Designing an antibody against ribosomal protein bS20

The target is bS20, a protein of the small ribosomal subunit, here from Planctomycetota. The site is mostly helical, with a short loop, and mixes small nonpolar side chains with arginines and lysines. The binder is an antibody Fv, made of heavy chain (HC) and light chain (LC) variable domains. Every structure and outcome here is a model's prediction, untested by experiment.

Target sequence: MPNSNSATKRLRQNVTRRDRNRAVKSDLRTQLRKVHAAVAAGDVATAEAEFIVVAKKLDQAGSSKIMHRNTASRTKSRLQKAIKAVKQKAAQ

Starting design: VH: EVQLVESGGGLMRPGGSLKLSCAASGFTFSNYGFSWVRQTPEKRLEWVAYILFDASFIYYADTEKGRFTISRDNAKNTLYLQLSSLKIEDTAMYYCVRLELGKGGFGYWGQGTSVTVSS VL: DIKMTQSPSSMYASLGERVTFTCKASQDISNRVSWFQQRPGKSPKTLIYRTSNLADGVPSRFSGSGSGQDYSLTISSLEYEDMGVYFCLQLYIAPYTFGGGTKLELK

Backbone model:
Amino acid sequence: MPNSNSATKRLRQNVTRRDRNRAVKSDLRTQLRKVHAAVAAGDVATAEAEFIVVAKKLDQAGSSKIMHRNTASRTKSRLQKAIKAVKQKAAQ
Amino acid sequence: EVQLVESGGGLMRPGGSLKLSCAASGFTFSNYGFSWVRQTPEKRLEWVAYILFDASFIYYADTEKGRFTISRDNAKNTLYLQLSSLKIEDTAMYYCVRLELGKGGFGYWGQGTSVTVSS
Amino acid sequence: DIKMTQSPSSMYASLGERVTFTCKASQDISNRVSWFQQRPGKSPKTLIYRTSNLADGVPSRFSGSGSGQDYSLTISSLEYEDMGVYFCLQLYIAPYTFGGGTKLELK
């Protein structure tokens, strides 16, 4: 077992990492909600712009294992498909 | 002429279930997304759920822990809302609303169907 | 969730008056605001989308404005048929949220 000082340092680092991960998840949820709102409103321009932002955040969350990369990939694919569908319908 | 006619409301006890319908006519149903919106007895409007024109994308307001299910049948030109585990606070007039692509949201509203949940 | 605050809950006005309704969001909503009218006993009707665009068939006496957190709906000259409750709605971040409404009554 590490000495008392090493155990204390490790505990502080775990708390800081947990707070950072919670902030990333909260931010991701907000960005996803913006895309959902834009898709539901048929606002293609906003949906595309916000998707670029959320796609980066999903990739980062998958790489850092805050989110499973398969979940991040499926979420991106589902959103992109929805935006494409709305865009095609709007062009008709 | 665009028509949206809701039905399936009624008087229910807590814990019950209802399936609401919205029959659409006067336009190509499969071209439009829809929302359900409810109006409480206090006259507050609450958005409930959204469904894309092909049902491939659905979103629920986070108030109900999965008690409601939105669906659509494009062959029957009908939108549905399944209400389960009903609570007294679900008492409301339920409206279906056609979403207007390119115009930023809500367009035509139906006349509503009344759901009353009481002991 | 974004809170939309409409105040006051009711107001009185005379025919021909200019009437302004206000709606305040709990954060910047990037002009993603719609306005609705609900006449007594009727379902809501869309008046304004994206802050300032009139919906089809809405009389030109209605107009919308605002930015950031603060939005307004104005009736330039009140007519009898304008009595009812007016709601705002934000469409910026899901879930979509409505204001509590402002009831307009004739003096």
């Amino acid at each position: 077992m590490p000495n008392s000082n090493s155990a204390t340092k490790r505990l502080r680092q775990n708390v800081t990492r947990r707070d950072r991960n919670r902030a990333v998840k909260s931010d991701l949820r907000t960005q996803l909600r913006k895309v959902h709102a834009a898709v539901a409103a048929g606002d293609v321009a906003t949906a595309e712009a916000e998707f670029i932002v959320v796609a980066k955040k999903l990739d980062q969350a998958g790489s850092s294992k805050i989110m499973h990369r398969n979940t991040a990939s499926r979420t991106k694919s589902r959103l992109q498909k929805a935006i494409k569908a709305v865009k095609q319908k709007a062009a008709q | 002429e665009v028509q949206l006619v809701e039905s399936g409301g009624g008087l229910m006890r807590p814990g019950g279930s209802l399936k609401l319908s919205c029959a659409a006519s006067g336009f190509t149903f499969s071209n439009y997304g829809f929302s359900w919106v409810r109006q409480t007895p206090e006259k507050r409007l609450e958005w409930v759920a959204y469904i894309l024109f092909d049902a491939s994308f659905i979103y629920y307001a986070d108030t109900e822990k999965g008690r409601f299910t939105i669906s659509r049948d494009n062959a029957k030109n009908t939108l549905y809302l399944q209400l389960s585990s009903l609570k007294i606070e679900d008492t409301a007039m339920y409206y279906c609303v056609r979403l207007e692509l390119g115009k930023g949201g809500f367009g035509y509203w139906g006349q509503g169907t009344s759901v009353t949940v009481s002991s | 969730d974004i809170k939309m605050t409409q105040s006051p809950s009711s107001m009185y006005a005379s025919l021909g008056e200019r009437v302004t309704f206000t709606c305040k969001a709990s954060q910047d909503i990037s002009n993603r605001v719609s306005w609705f009218q609900q006449r007594p006993g009727k379902s809501p009707k869309t008046l304004i989308y994206r802050t300032s665009n009139l919906a089809d068939g809405v009389p030109s006496r209605f107009s919308g404005s605002g930015s950031g957190q603060d939005y307004s709906l104005t009736i330039s000259s009140l007519e009898y048929e304008d009595m009812g409750v007016y709601f705002c709605l934000q469409l910026y971040i899901a879930p979509y949220t409505f204001g509590g409404g402002t009831k307009l009554e004739l003096k």

Numbering runs sequentially along each chain rather than by an antibody scheme. Binder residues always carry HC or LC, and all others belong to the target.

At the start, the HC loops reach from His36 through the Gly42 loop to the helix bearing Arg78 and Lys89, while the LC meets the stretch from Arg33 to Thr46. Each variant is built on and compared with the template, meaning the best design so far.

What does HC Phe53→Tyr do? Prediction: computed binding stays about level. The original ring rests against Ala85, Val86 and Lys89. Tyrosine adds a hydrogen bond to the Ala85 backbone but gives up Val86, and HC Phe57 loses Leu79, so gain and loss may cancel. The template is unchanged.

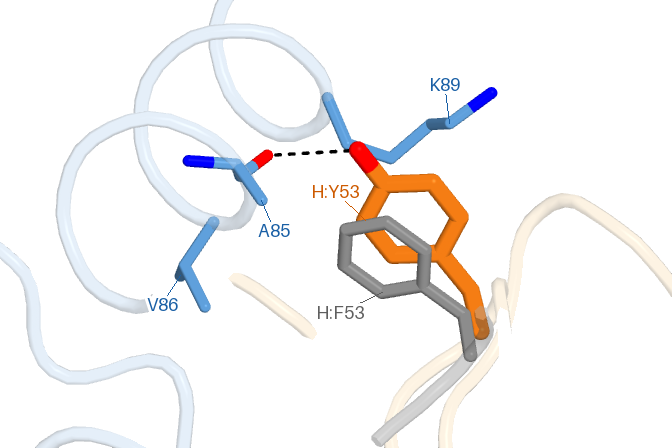
HC Phe53→Tyr beside Ala85, Val86 and Lys89, with the old side chain gray, the new one orange and target residues blue. These views use one predicted model apiece and draw its polar contacts as dashes; some don't hold up in repeat predictions, and the text doesn't count them.

How does HC Leu99→Thr fare? Prediction: the variant is predicted to bind better. Leucine at this CDR-H3 position only grazes Ala40. Threonine, smaller and bearing a hydroxyl, hydrogen-bonds to the Ala40 backbone and sits against Ala41. Alanines offer no polar side chain, so reaching their backbone is a plausible source of the gain. This becomes the template.

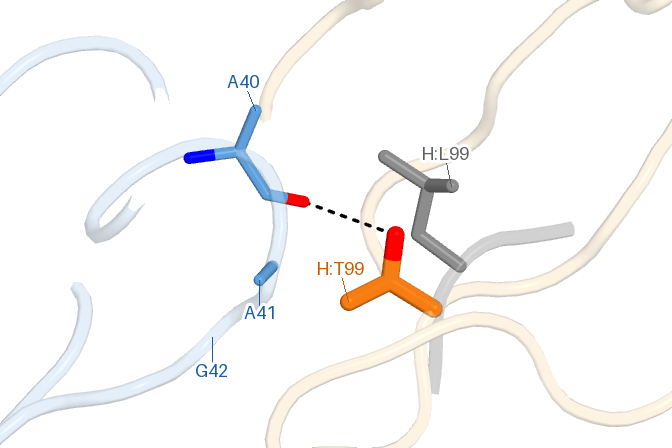
HC Leu99→Thr with Ala40, Ala41 and Gly42.

What about HC Asn31→Gln + HC Gly102→Asp? Prediction: computed binding goes down. The longer glutamine loses asparagine's hydrogen bond to Lys89, and aspartate loses glycine's backbone bond to Gly42, making no lasting contact of its own. A new salt bridge from HC Asp62 to Arg29 apparently cannot compensate. Either substitution could be responsible, and neither is kept.

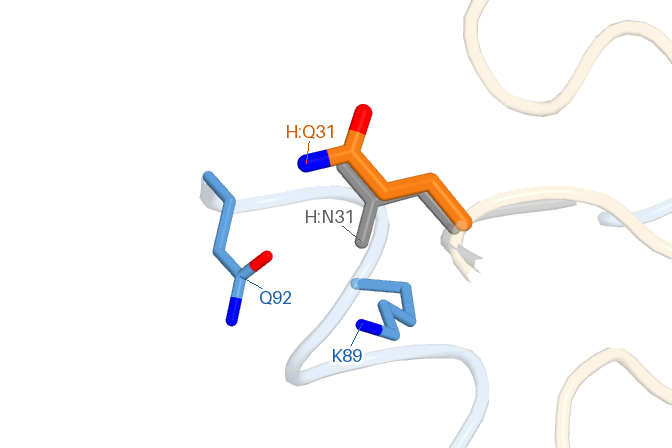
HC Asn31→Gln with Lys89 and Gln92.

What happens with HC Tyr50→Glu + HC Tyr59→Asp? Prediction: the pair is strongly disfavored by the calculation. These CDR-H2 rings lie against Ala40 and His36, respectively. The aspartate forms a salt bridge with Arg33, but the glutamate hardly reaches Ala40, and HC Thr99 loses its bond there. A charge probably suits that nonpolar surface poorly, though the effects are not separated here. Both tyrosines stay.

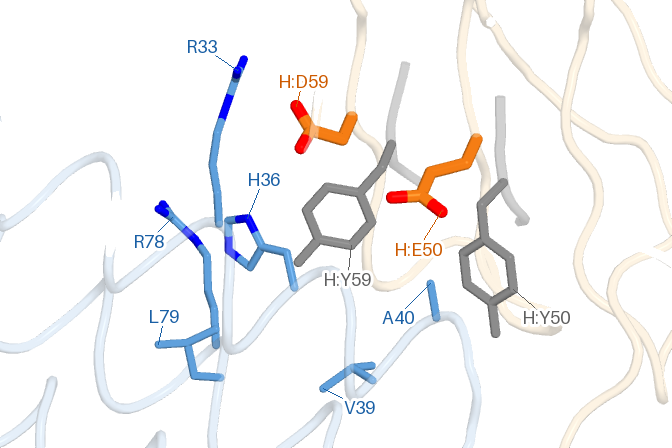
HC Tyr50→Glu + HC Tyr59→Asp with Arg33, His36, Val39 and Ala40.

What is the effect of LC Pro95→Phe + LC Tyr96→Phe? Prediction: the pair is predicted to weaken binding. In CDR-L3, LC Phe95 leans on Arg33, which proline only brushes. LC Phe96 still covers Ala37 and Ala40 but, lacking a hydroxyl, loses the hydrogen bonds to the Ala37 and Ala41 backbone. Removing proline may also loosen the loop, so the cause is uncertain. The template stands.

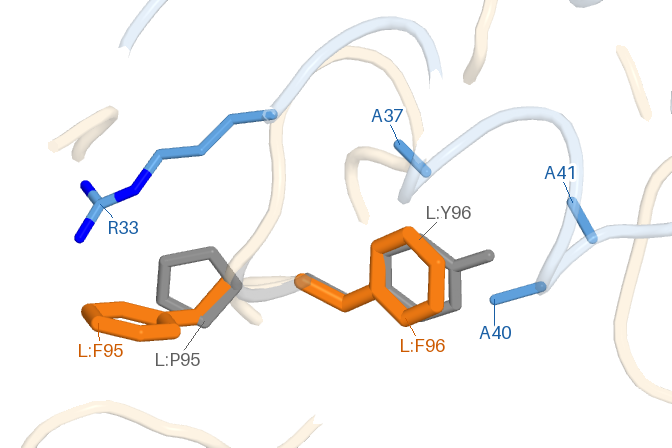
LC Pro95→Phe + LC Tyr96→Phe with Arg33, Ala37, Ala40 and Ala41.

Where does HC Gly102→Tyr + LC Leu91→Val lead? Prediction: computed binding drops sharply. Tyrosine trades the backbone bond with Gly42 for packing and hydrogen bonds at Lys89 and Ala90, while HC Thr99 loses its Ala40 bond. Valine, like the leucine before it, only skims Ala37. The bulky ring may displace CDR-H3, but its effect is not isolated. Both are dropped.

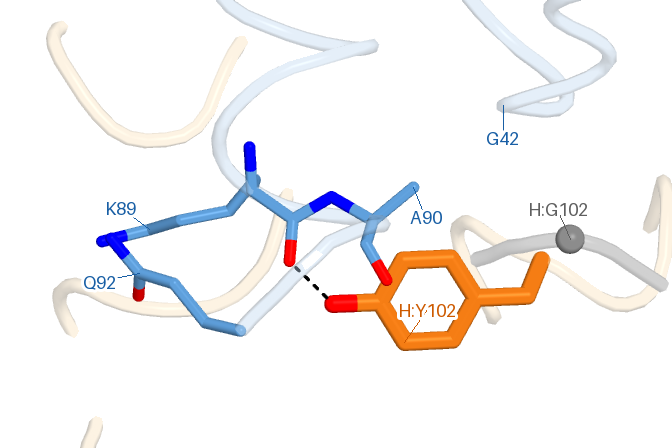
HC Gly102→Tyr with Gly42, Lys89 and Ala90.

And HC Tyr50→Leu? Prediction: this variant is predicted to bind much worse. Leucine still touches Ala40, yet HC Thr99 loses its bond to that residue, and both LC Asp1 and LC Ala94 lose polar links to Arg33. Nonpolar character alone seems insufficient, and the flat ring may brace the surrounding interface. Tyrosine is retained.

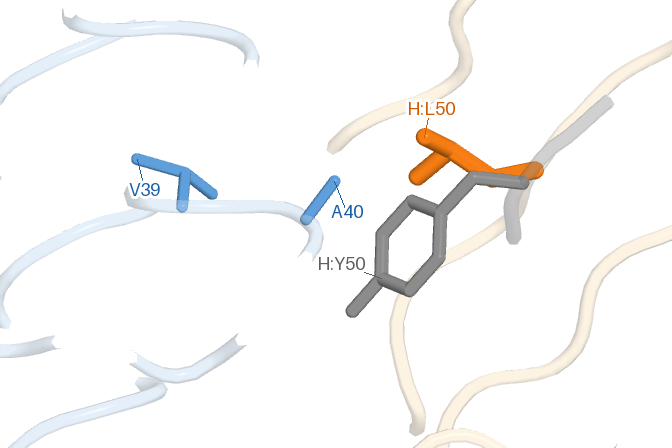
HC Tyr50→Leu with Val39 and Ala40.

What comes of HC Gly104→Ser? Prediction: there is little change in predicted affinity. Serine settles against Asp43, which glycine scarcely reaches, and HC Leu52 gains Val86. The bonds from HC Thr99 to Ala40 and HC Gly102 to Gly42 disappear, suggesting that neither is indispensable. Glycine stays.

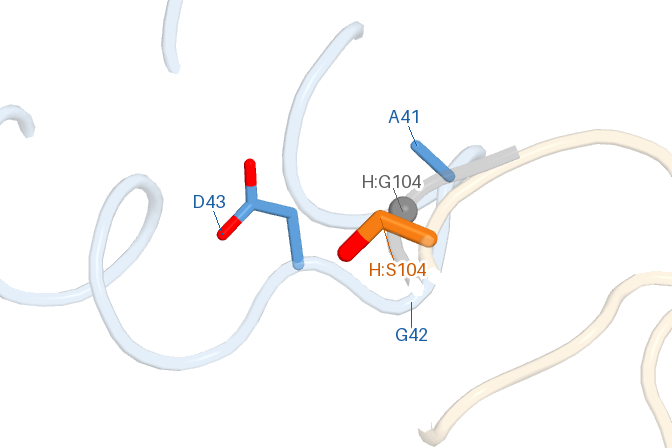
HC Gly104→Ser with Ala41, Gly42 and Asp43.

How about HC Tyr50→Phe + LC Ile93→Leu? Prediction: the calculation rates it about equal to the template. Phenylalanine keeps a ring against Ala40, and leucine lies along Arg33 and Lys34 as isoleucine does. Both preserve the character of the old side chain, which probably explains the tolerance. Neither is adopted.

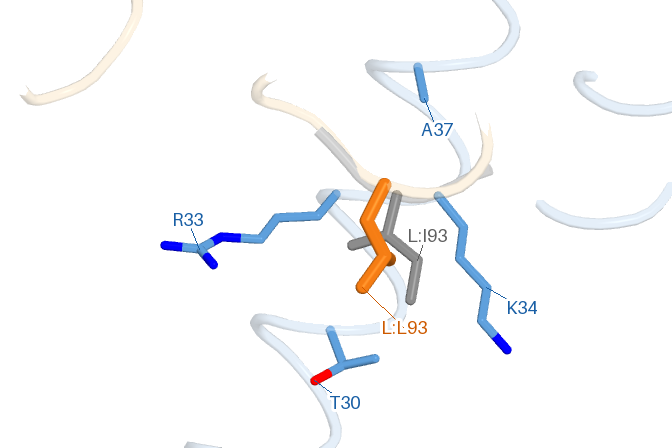
LC Ile93→Leu with Thr30, Arg33, Lys34 and Ala37.

What does LC Ala94→Leu + LC Tyr96→Leu bring? Prediction: predicted affinity increases. LC Leu94 keeps alanine's backbone bond to Arg33 and its contact with Ala37, adds further hydrogen bonding to Arg33, and reaches His36. LC Leu96 gives up tyrosine's hydrogen bonds and most of its packing. Nearby, HC Tyr50 now bonds to the Val39 backbone, and the HC Ser56 backbone to Arg78.

Growing one side chain while shrinking another may let the helix seat better, although neither substitution can be credited alone. The result also suggests that lost tyrosine bonds need not explain the earlier double-phenylalanine setback. Both leucines join HC Thr99 in the template.

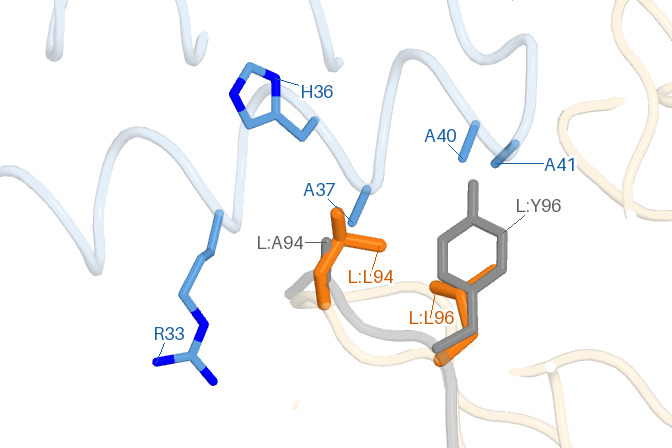
LC Ala94→Leu + LC Tyr96→Leu with Arg33, His36, Ala37, Ala40 and Ala41.

What follows from HC Leu101→Ile + LC Arg32→Lys? Prediction: computed binding holds roughly steady. Isoleucine keeps leucine's contacts with Lys89 and Ala90. Lysine retains the hydrogen bond to Thr46 and pairs with Asp43, but LC Arg50 loses its own salt bridge there, so one positive partner seems simply to replace another. The template remains.

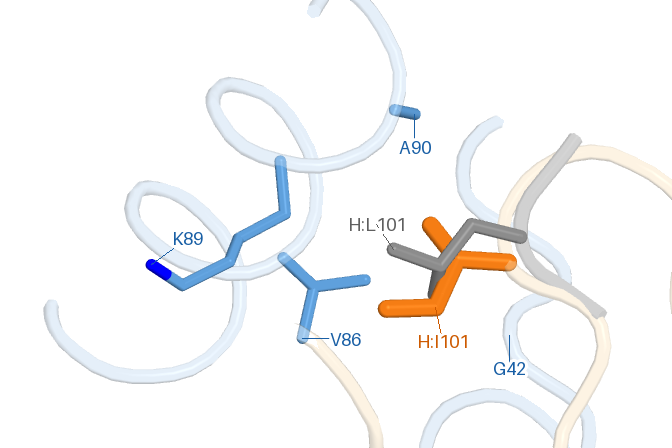
HC Leu101→Ile with Gly42, Val86, Lys89 and Ala90.

How does HC Ser30→Asn + HC Gly102→Asn compare? Prediction: the pair is neither favored nor disfavored. HC residue 30 stays at the fringe of Lys89. HC Asn102 preserves the backbone bond to Gly42 that aspartate and tyrosine lost, so glycine is apparently not the only workable residue here. Neither is carried forward.

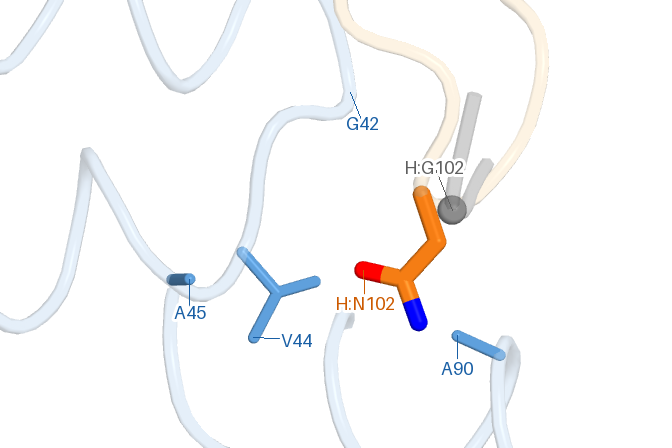
HC Gly102→Asn with Gly42, Val44, Ala45 and Ala90.

What about HC Phe53→Leu + HC Leu101→Ile? Prediction: the variant is predicted to bind about as well as the template. The smaller HC Leu53 keeps Lys89 but releases Ala85 and Val86. HC Ile101 picks up Val86 and HC Leu52 gains Ala82, so neighbors may be sharing the job of covering this helix. The template is kept.

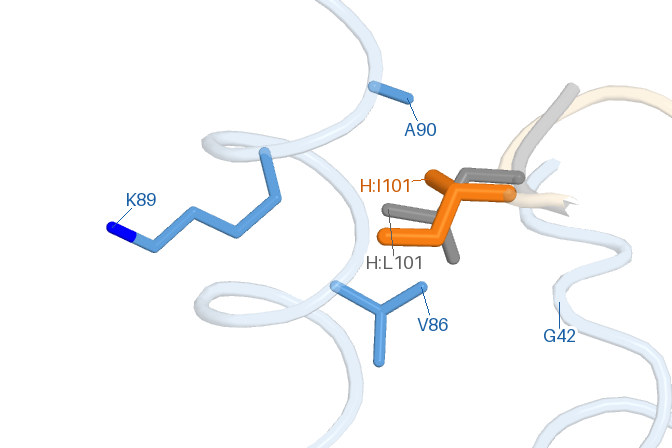
HC Leu101→Ile with Val86, Lys89 and Ala90.

What does HC Tyr50→Phe do alone? Prediction: predicted affinity is essentially unchanged. The hydrogen bond to the Val39 backbone goes, while the ring still covers Val39 and Ala40. Alongside the leucine and glutamate variants, this suggests that the ring matters far more than its hydroxyl. Tyrosine stays.

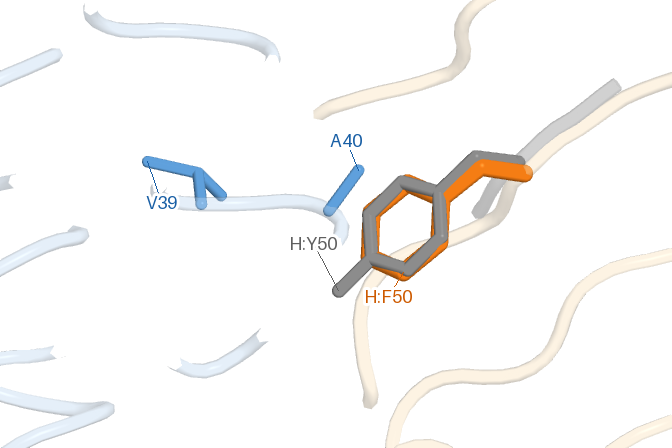
HC Tyr50→Phe with Val39 and Ala40.

How does HC Leu52→Phe + HC Thr99→Gly turn out? Prediction: the calculation finds no clear difference. Phenylalanine fills in against Val39, Ala82 and Val86, which leucine only approaches, though HC Phe53 loses Val86. Glycine abandons threonine's contacts with Ala40 and Ala41. A gain at one position may offset a loss at the other, and neither is kept.

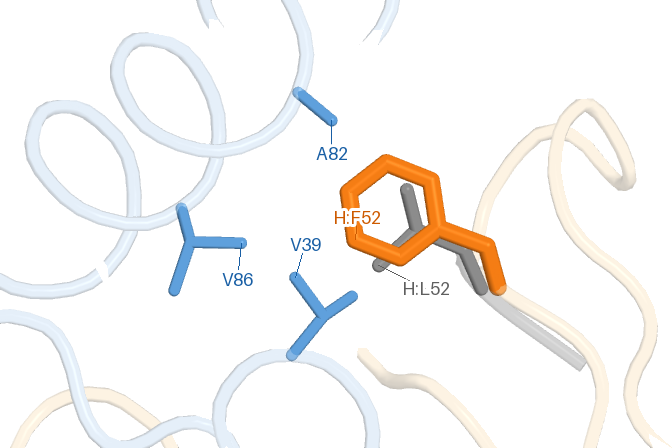
HC Leu52→Phe with Val39, Ala82 and Val86.

What happens with LC Ile93→Met? Prediction: computed binding hardly moves. The longer methionine keeps Arg33 and Lys34 and extends to Thr30. The carbon stems of arginine and lysine seem to accept several nonpolar partners, with no evident reward for extra reach. Isoleucine remains.

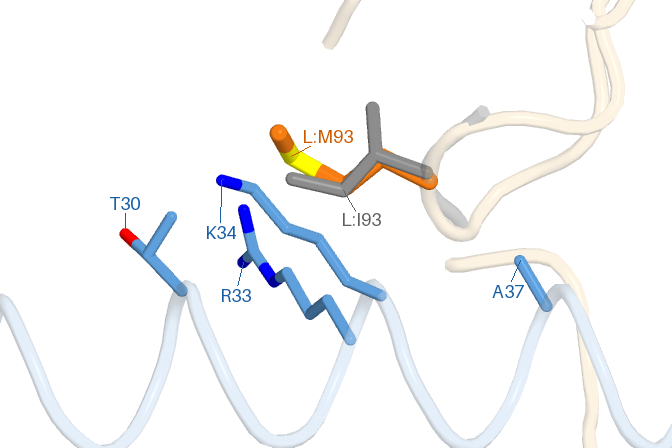
LC Ile93→Met with Thr30, Arg33 and Lys34.

And HC Tyr59→Asp by itself? Prediction: the substitution leaves computed binding about where it is. Aspartate, like tyrosine, touches and hydrogen-bonds to His36, though the Ala40 contact and the bond from HC Ser56 to Arg78 are lost. This points to HC Tyr50→Glu as the main cause of the earlier large drop, with the caveat that the template has since changed. Aspartate is not adopted.

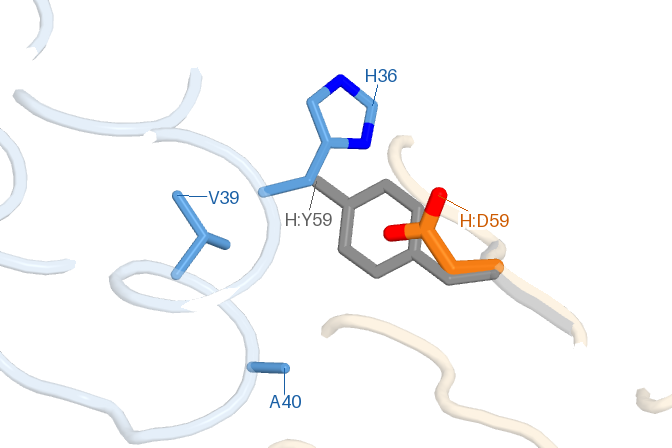
HC Tyr59→Asp with His36, Val39 and Ala40.

What is the effect of HC Glu100→Arg + HC Gly105→Ala? Prediction: predicted affinity stays much the same. HC residue 100 has only glancing contact with Ala41 and Gly42, which may be why reversing its charge matters little. Alanine keeps glycine's backbone bond to Ala41. The template is unchanged.

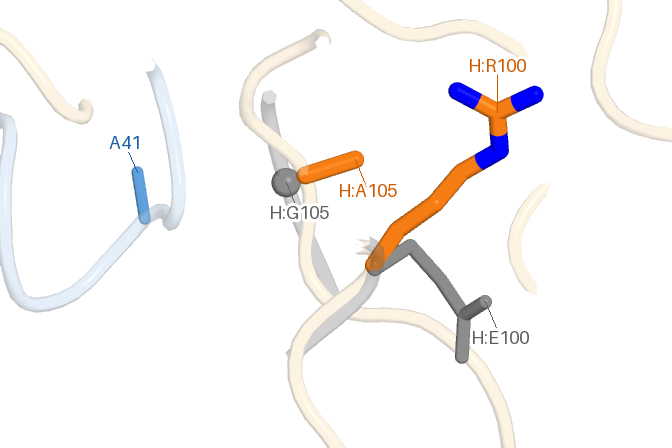
HC Glu100→Arg + HC Gly105→Ala with Ala41.

The best design overall carries HC Leu99→Thr + LC Ala94→Leu + LC Tyr96→Leu. It is predicted to bind much better than the starting design, and its interface is modelled with confidence.

Final design: VH: EVQLVESGGGLMRPGGSLKLSCAASGFTFSNYGFSWVRQTPEKRLEWVAYILFDASFIYYADTEKGRFTISRDNAKNTLYLQLSSLKIEDTAMYYCVRTELGKGGFGYWGQGTSVTVSS VL: DIKMTQSPSSMYASLGERVTFTCKASQDISNRVSWFQQRPGKSPKTLIYRTSNLADGVPSRFSGSGSGQDYSLTISSLEYEDMGVYFCLQLYILPLTFGGGTKLELK

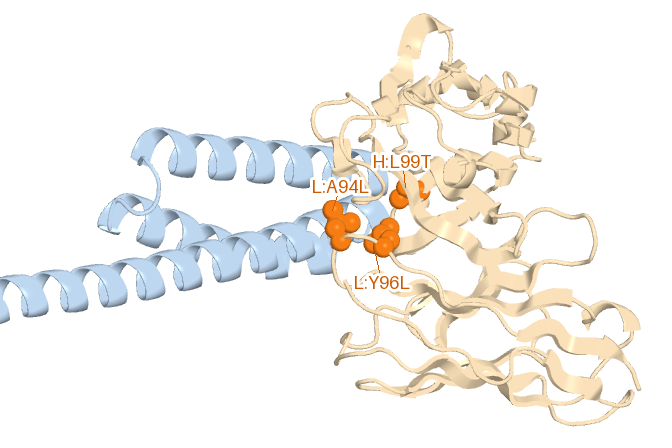
The whole final complex, with the target pale blue, the binder pale orange and side chains that differ from the start as orange spheres.

What does this target want from a binder? The predictions favor close coverage of the small residues from Ala37 to Gly42, with hydrogen bonds to their backbone. That means an aromatic ring at HC 50, either tyrosine or phenylalanine, and threonine rather than leucine at HC 99, while HC 102 and HC 105 bond through their own backbones. Leucines at LC 94 and LC 96 are favored as a pair against the helix bearing Arg33, His36 and Ala37.

Around this center, the models place nonpolar side chains at HC 53, HC 57 and HC 101 along the helix from Arg78 to Ala90, and at LC 93 against Arg33 and Lys34. Those that were varied tolerate similar replacements. Polar contacts complete the rim: HC Asn31 with Lys89, HC 59 with His36, LC Tyr92 with Lys34, and positive side chains at LC 32 and LC 50 near Thr46 and Asp43.

The clearest thing to avoid is losing the ring at HC 50. The calculation also disfavors the pairs containing aspartate or tyrosine at HC 102, and phenylalanines at both LC 95 and LC 96, though individual blame is unresolved. An added contact is not enough on its own, since several variants gain one with no rise in predicted affinity.